# Mutating a minibinder against DNA polymerase subunit beta

The target is DNA polymerase subunit beta from the TACK group.

Target sequence: MLKEWRAWVSRIARVVGELVPSPEVYVIGSVVRGDYVGGNDVDILIVSKHVPEDLRGRGVVKALIEERANLPYYHPFEIHVLRPEEVEYYIRRAGSAVIRVK

Starting binder sequence: MIQKIIEALDEAGNKDISAEVGVAIFEDFLKEYGKEMTKSDFNFARRLIDHFLADSSTKAEKDHFRNLLRILDKAEN

Modelled complex:
Amino acid sequence: MLKEWRAWVSRIARVVGELVPSPEVYVIGSVVRGDYVGGNDVDILIVSKHVPEDLRGRGVVKALIEERANLPYYHPFEIHVLRPEEVEYYIRRAGSAVIRVK
Amino acid sequence: MIQKIIEALDEAGNKDISAEVGVAIFEDFLKEYGKEMTKSDFNFARRLIDHFLADSSTKAEKDHFRNLLRILDKAEN
Repeated sequence: MLKEWRAWVSRIARVVGELVPSPEVYVIGSVVRGDYVGGNDVDILIVSKHVPEDLRGRGVVKALIEERANLPYYHPFEIHVLRPEEVEYYIRRAGSAVIRVK
Repeated sequence: MIQKIIEALDEAGNKDISAEVGVAIFEDFLKEYGKEMTKSDFNFARRLIDHFLADSSTKAEKDHFRNLLRILDKAEN
């Protein structure tokens, strides 16, 4: 899955577009730099002002994305469902290792 | 079935009820619907519990969701 992460991220982004209004999707971390060492997660940021404010509601969104994208139960994608005001922390930590997918 | 699972786990994890009542809710759900659930349905339920567990702030809440995972796994087998 890690070597093919772009194809999986594209599929996840399409599913996000079906579930979440006005979404932005980013990939951050070592895979952006070409580091495909096993055991690393691929961090996906899903950003929209329409996501639930509560953690339980965000957990539902994560599980729905995973199910509709047909991800295996064990997968390397760390899905973060975020409101716009929460995204800066992740982007600052990632530095230049950021790709906007949607 | 996906919506039924969401509603059952949301209620079973309700902070305004005891863990024992939440367990009873989830056990009753599985007794009524467990035979109709596909492998995909069990995997979805497990993913949802995992996310609720990861976002829980107290040991009691984490232990509650770990217990629901154990109950789910037993019902699948």

Every structure and outcome here comes from computational prediction, not from laboratory measurement.

1. What happens when binder helix 3 takes H51→M and F52→D together? Predicted binding is greatly reduced, and the starting design remains the incumbent. H51 lies against target G59, K62 and A63 and hydrogen-bonds to E66, while F52 covers target R56 and V60. The mutant cannot be placed reliably on the target. Losing the hydrogen bond or putting a charge beside V60 could each be responsible.

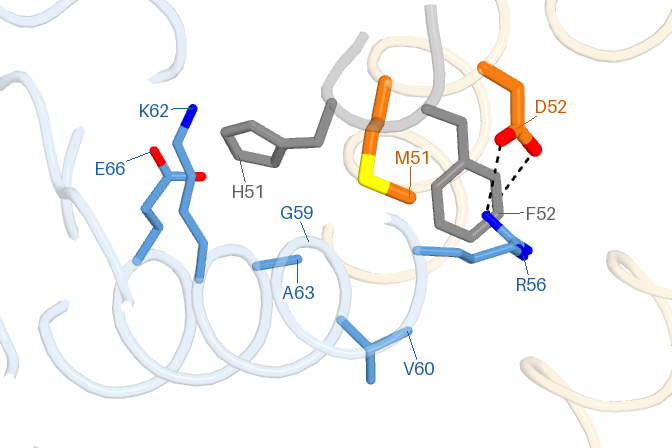
H51→M and F52→D, with old side chains gray, new ones orange, and target R56, G59, V60, K62, A63 and E66 blue. The close-ups each come from a single predicted structure, whose polar contacts are dashed; only those that persist from model to model count as bonds in the text.

2. How about F44→Q, also in helix 3? It is expected to reduce affinity sharply. F44 rests on target A63, L64 and E67, and with glutamine no dependable binding arrangement emerges. A flexible amide probably cannot replace a ring on this partly nonpolar patch.

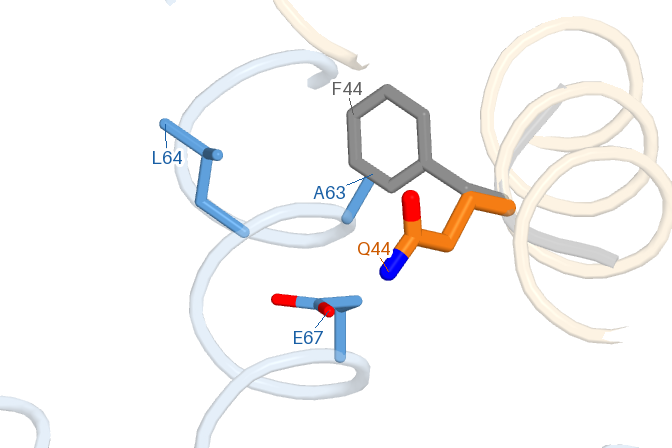
F44→Q overlaid on the incumbent's pose, with target A63, L64 and E67.

3. What does L48→F, a hydrophobic swap in helix 3, do? Predicted binding falls steeply. Leucine meets target V60 and A63, whereas phenylalanine meets G59 and V60. Other contacts shift too, and binder G13 loses its backbone hydrogen bond to target R56, suggesting that the larger ring disturbs a close fit.

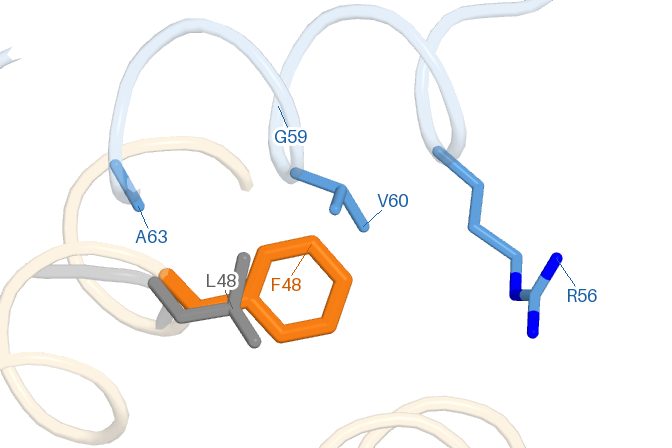
L48→F with target R56, G59, V60 and A63.

4. And H51→L on its own? Expected affinity is much lower. Leucine cannot make histidine's hydrogen bond to target E66, and the mutant's placement is uncertain. Hydrophobic bulk alone seems insufficient here.

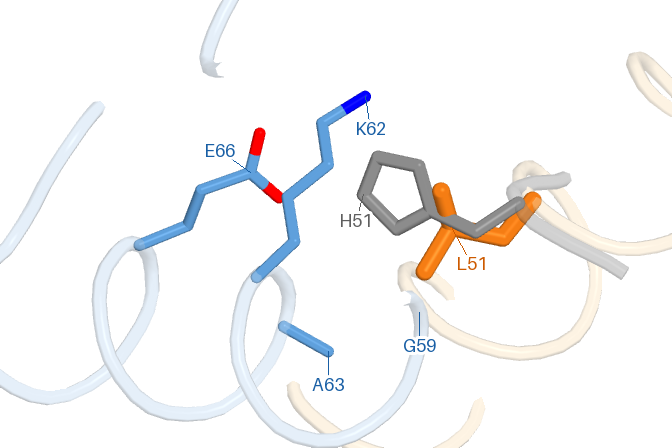
H51→L with target G59, K62, A63 and E66.

5. How does helix 3 respond to R47→W with D50→L? The pair is expected to reduce affinity greatly. R47 lies along target E66 and Y73, forms a salt bridge with E66 and hydrogen-bonds to the L71 backbone. Binder D50 hydrogen-bonds to target Y73. The mutant yields no trustworthy complex, plausibly because these polar links are disrupted, but the blame cannot be divided.

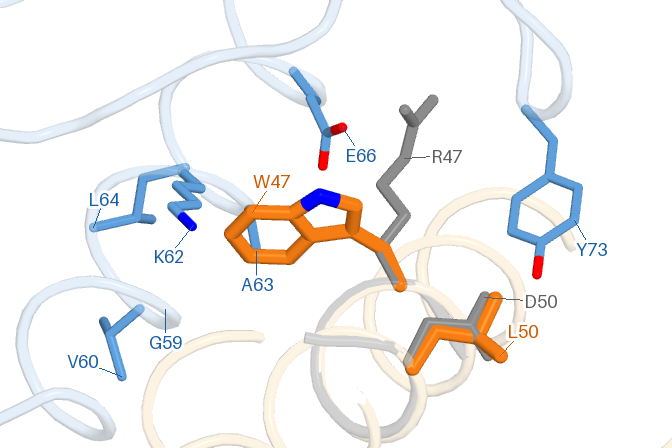
R47→W and D50→L overlaid on the incumbent's pose, with target residues including E66 and Y73.

6. What of D10→L in helix 1 with D50→V in helix 3? Predicted binding is improved, and this mutant becomes the incumbent. D10 has no steady contact, while L10 grazes target R56 and V60. V50 gives up the hydrogen bond to target Y73 and only brushes it. Elsewhere, binder E61 gains a salt bridge with target R56. The changes around R56 may account for the gain, though neither mutation is tested alone.

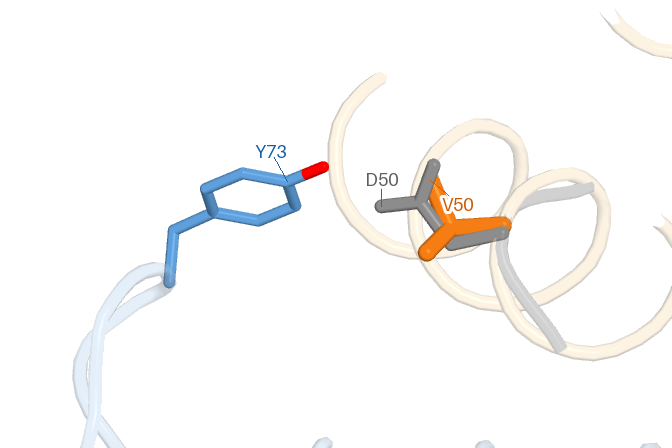
D50→V with target Y73.

7. Where do I6→W in helix 1 and R47→L in helix 3 lead? To a large loss of predicted binding. In the incumbent, I6 nestles against target V60 and L64, while R47 contacts target E66 and Y73 and bonds to the L71 backbone. The mutant has no reliable docking position. Crowding by tryptophan and loss of that bond are both possible causes.

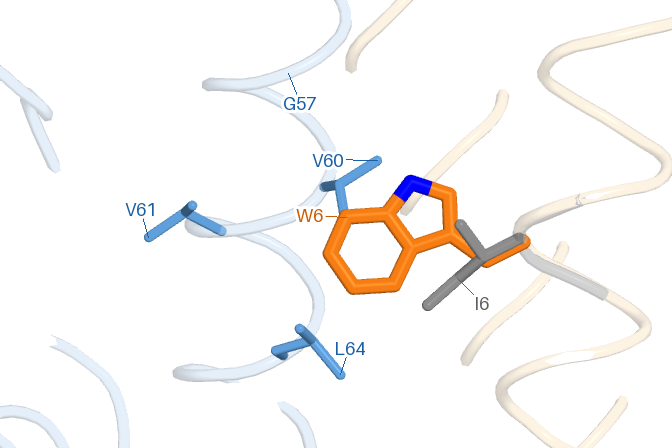
I6→W overlaid on the incumbent's pose, with target G57, V60, V61 and L64.

8. How does R47→H fare? Predicted binding is strongly reduced. Histidine still touches target E66 and Y73 but lacks the hydrogen bond to L71, probably because it is too short. Binder F52 also loses contact with target V60, and binder E61 loses its salt bridge.

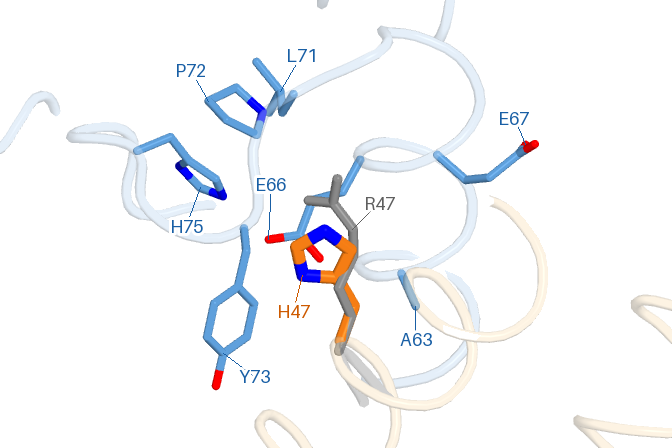
R47→H with target residues including E66, L71 and Y73.

9. What about R47→L alone? It is expected to reduce affinity, though less severely than histidine. Leucine keeps contact with target E66 but loses Y73 and the L71 hydrogen bond. Both replacements lack that bond, so it cannot explain the difference between them. The heavier loss in mutant 7 implies that I6→W adds harm there.

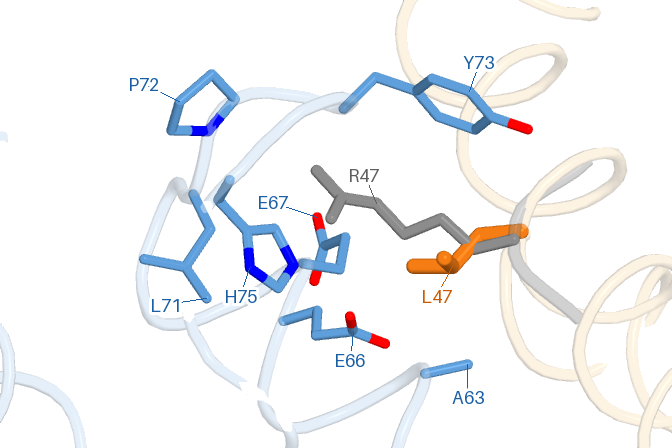
R47→L with target residues including E66, L71 and Y73.

10. What follows from N43→L in helix 3? Predicted binding improves, and the mutation is carried forward. Asparagine only skims target Y73, whereas leucine settles against it, presumably offering the aromatic ring a better nonpolar partner. Binder D55 also gains a salt bridge with target K62. The improvement comes even though binder S40 loses a hydrogen bond to target E67 and binder R47 leaves Y73.

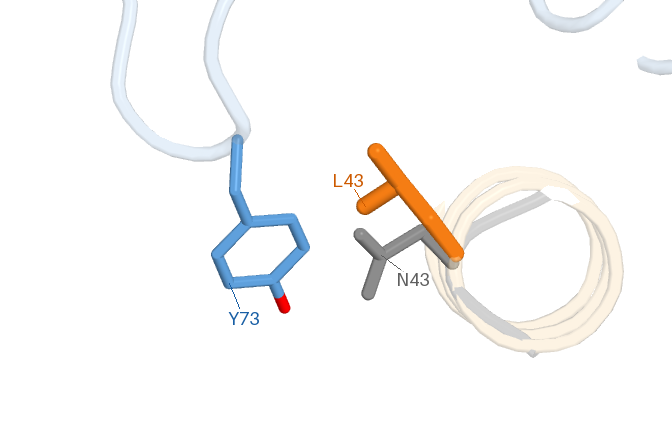
N43→L with target Y73.

11. What if V50→D restores the starting residue? This is expected to enhance affinity, making the mutant the new incumbent. Valine hardly reaches target Y73, while aspartate both lies against it and hydrogen-bonds to it, as suits a carboxylate near a tyrosine. This hints that D10→L drives the gain in mutant 6, although the binder now also carries L43.

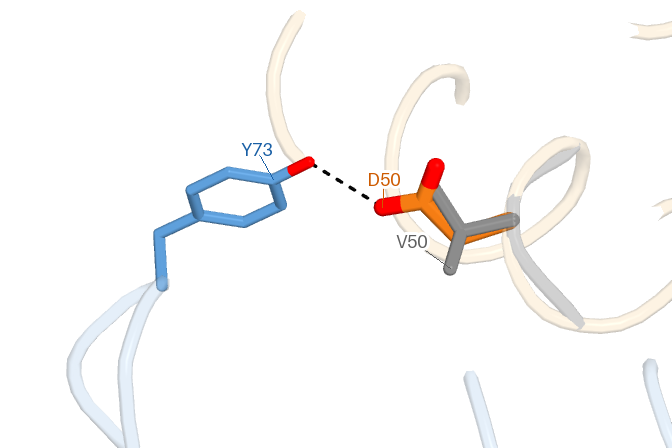
V50→D with target Y73.

12. How do F42→Y and L43→N work together in helix 3? Predicted binding is reduced. Neither ring at binder position 42 makes steady contact with the target, and N43 withdraws to the margin of target Y73, although binder S40 and R47 regain their earlier contacts. Lost leucine packing would fit mutant 10, but F42→Y may contribute.

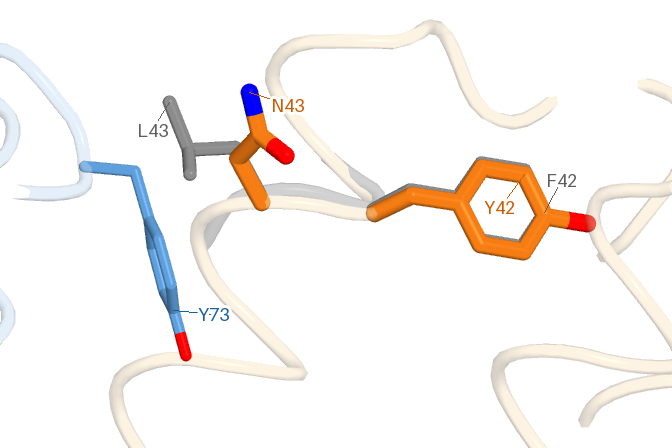
L43→N and F42→Y with target Y73.

13. And R47→F combined with H51→E? Expected affinity drops far below the incumbent's. R47 and H51 supply hydrogen bonds to the target's L71 backbone and E66, respectively, and without them no convincing complex appears. Phenylalanine has no side-chain donor and glutamate could repel E66, so either may be at fault.

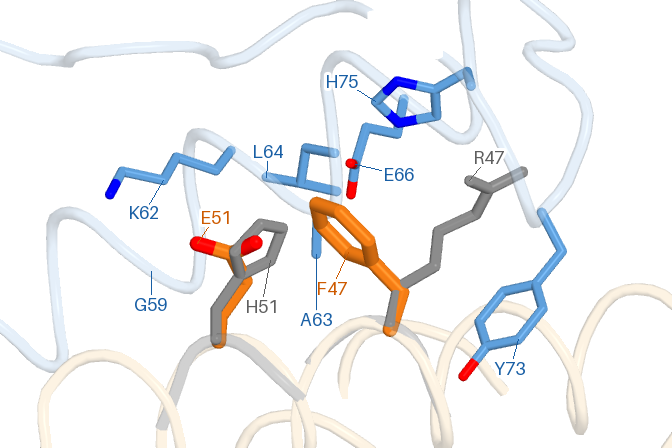
R47→F and H51→E overlaid on the incumbent's pose, with target residues including K62, E66 and Y73.

14. What does a small polar residue do, as in R47→T? It is expected to reduce affinity markedly. Arginine's contacts with target E66 and L71 disappear, and the binder sits differently, with T47 against target L64. This suggests that arginine helps set the binder's position.

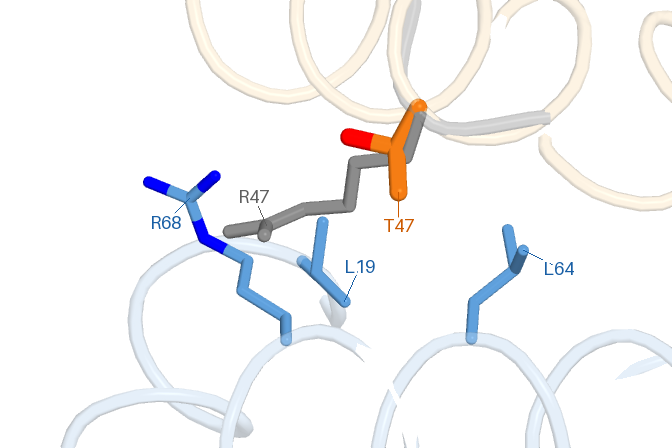
R47→T with the old binder overlaid on the new pose, beside target L19, L64 and R68.

15. What comes of N14→I, in a binder loop? Predicted binding is greatly reduced. N14 only lightly touches target R56, and I14 has no steady contact. Binder R47 even gains contact with target Y73 and hydrogen bonds to the E66 and P72 backbones. The contacts do not explain this loss.

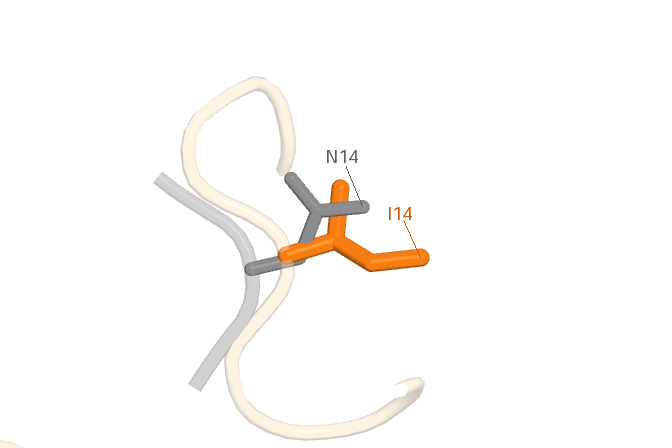
N14→I, with no target residue near enough to be drawn.

16. How does R47→V compare with the incumbent? Its expected affinity is far lower. Arginine's links to target E66 and L71 give way to valine contacts with L19, L64 and R68 as the binder moves. Like threonine, this short, branched side chain seems unable to hold the original arrangement.

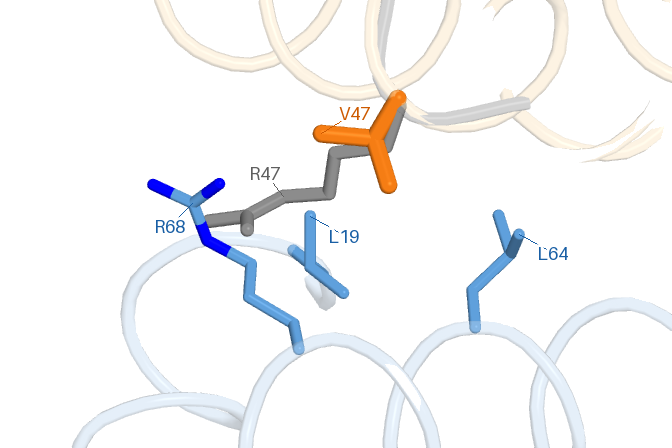
R47→V with the old binder overlaid on the new pose, beside target L19, L64 and R68.

The best design overall is mutant 11, which differs from the start by D10→L and N43→L. Its predicted binding is greatly improved over the start, and its interface is modelled with confidence.

Final binder sequence: MIQKIIEALLEAGNKDISAEVGVAIFEDFLKEYGKEMTKSDFLFARRLIDHFLADSSTKAEKDHFRNLLRILDKAEN

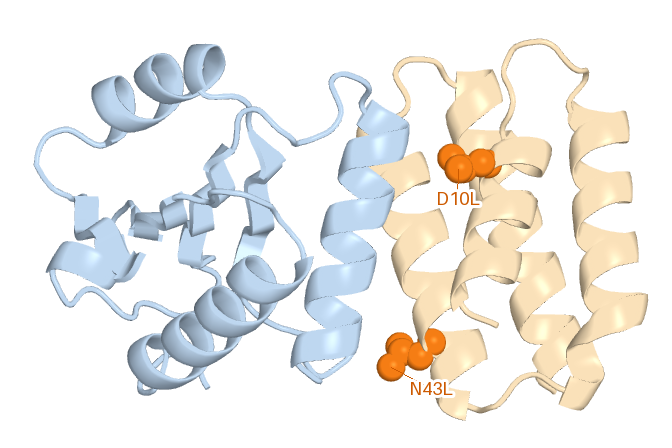
The final complex, with the target pale blue, the binder pale orange, and the side chains from D10→L and N43→L as orange spheres.

The predictions favor a binder whose helix 3 carries the interface with a mix of nonpolar packing and specific hydrogen bonds. Aromatic F44 and aliphatic L48 cover the target patch of V60, A63 and L64, supported by I6 from helix 1. Binder position 47 favors arginine, a long donor that reaches the target's L71 backbone, and position 51 favors histidine, which bonds to target E66. Target Y73 is best served by both a nonpolar L43 and a hydrogen-bonding D50. Around target R56, the favored binder packs F52 and F65, offers the G13 backbone and forms a salt bridge through E61, with leucine at nearby position 10.

The predictions argue against replacing binder R47 or H51, enlarging L48 or I6 to an aromatic residue, trading F44 for glutamine, or putting isoleucine at loop position 14, however little that position appears to touch.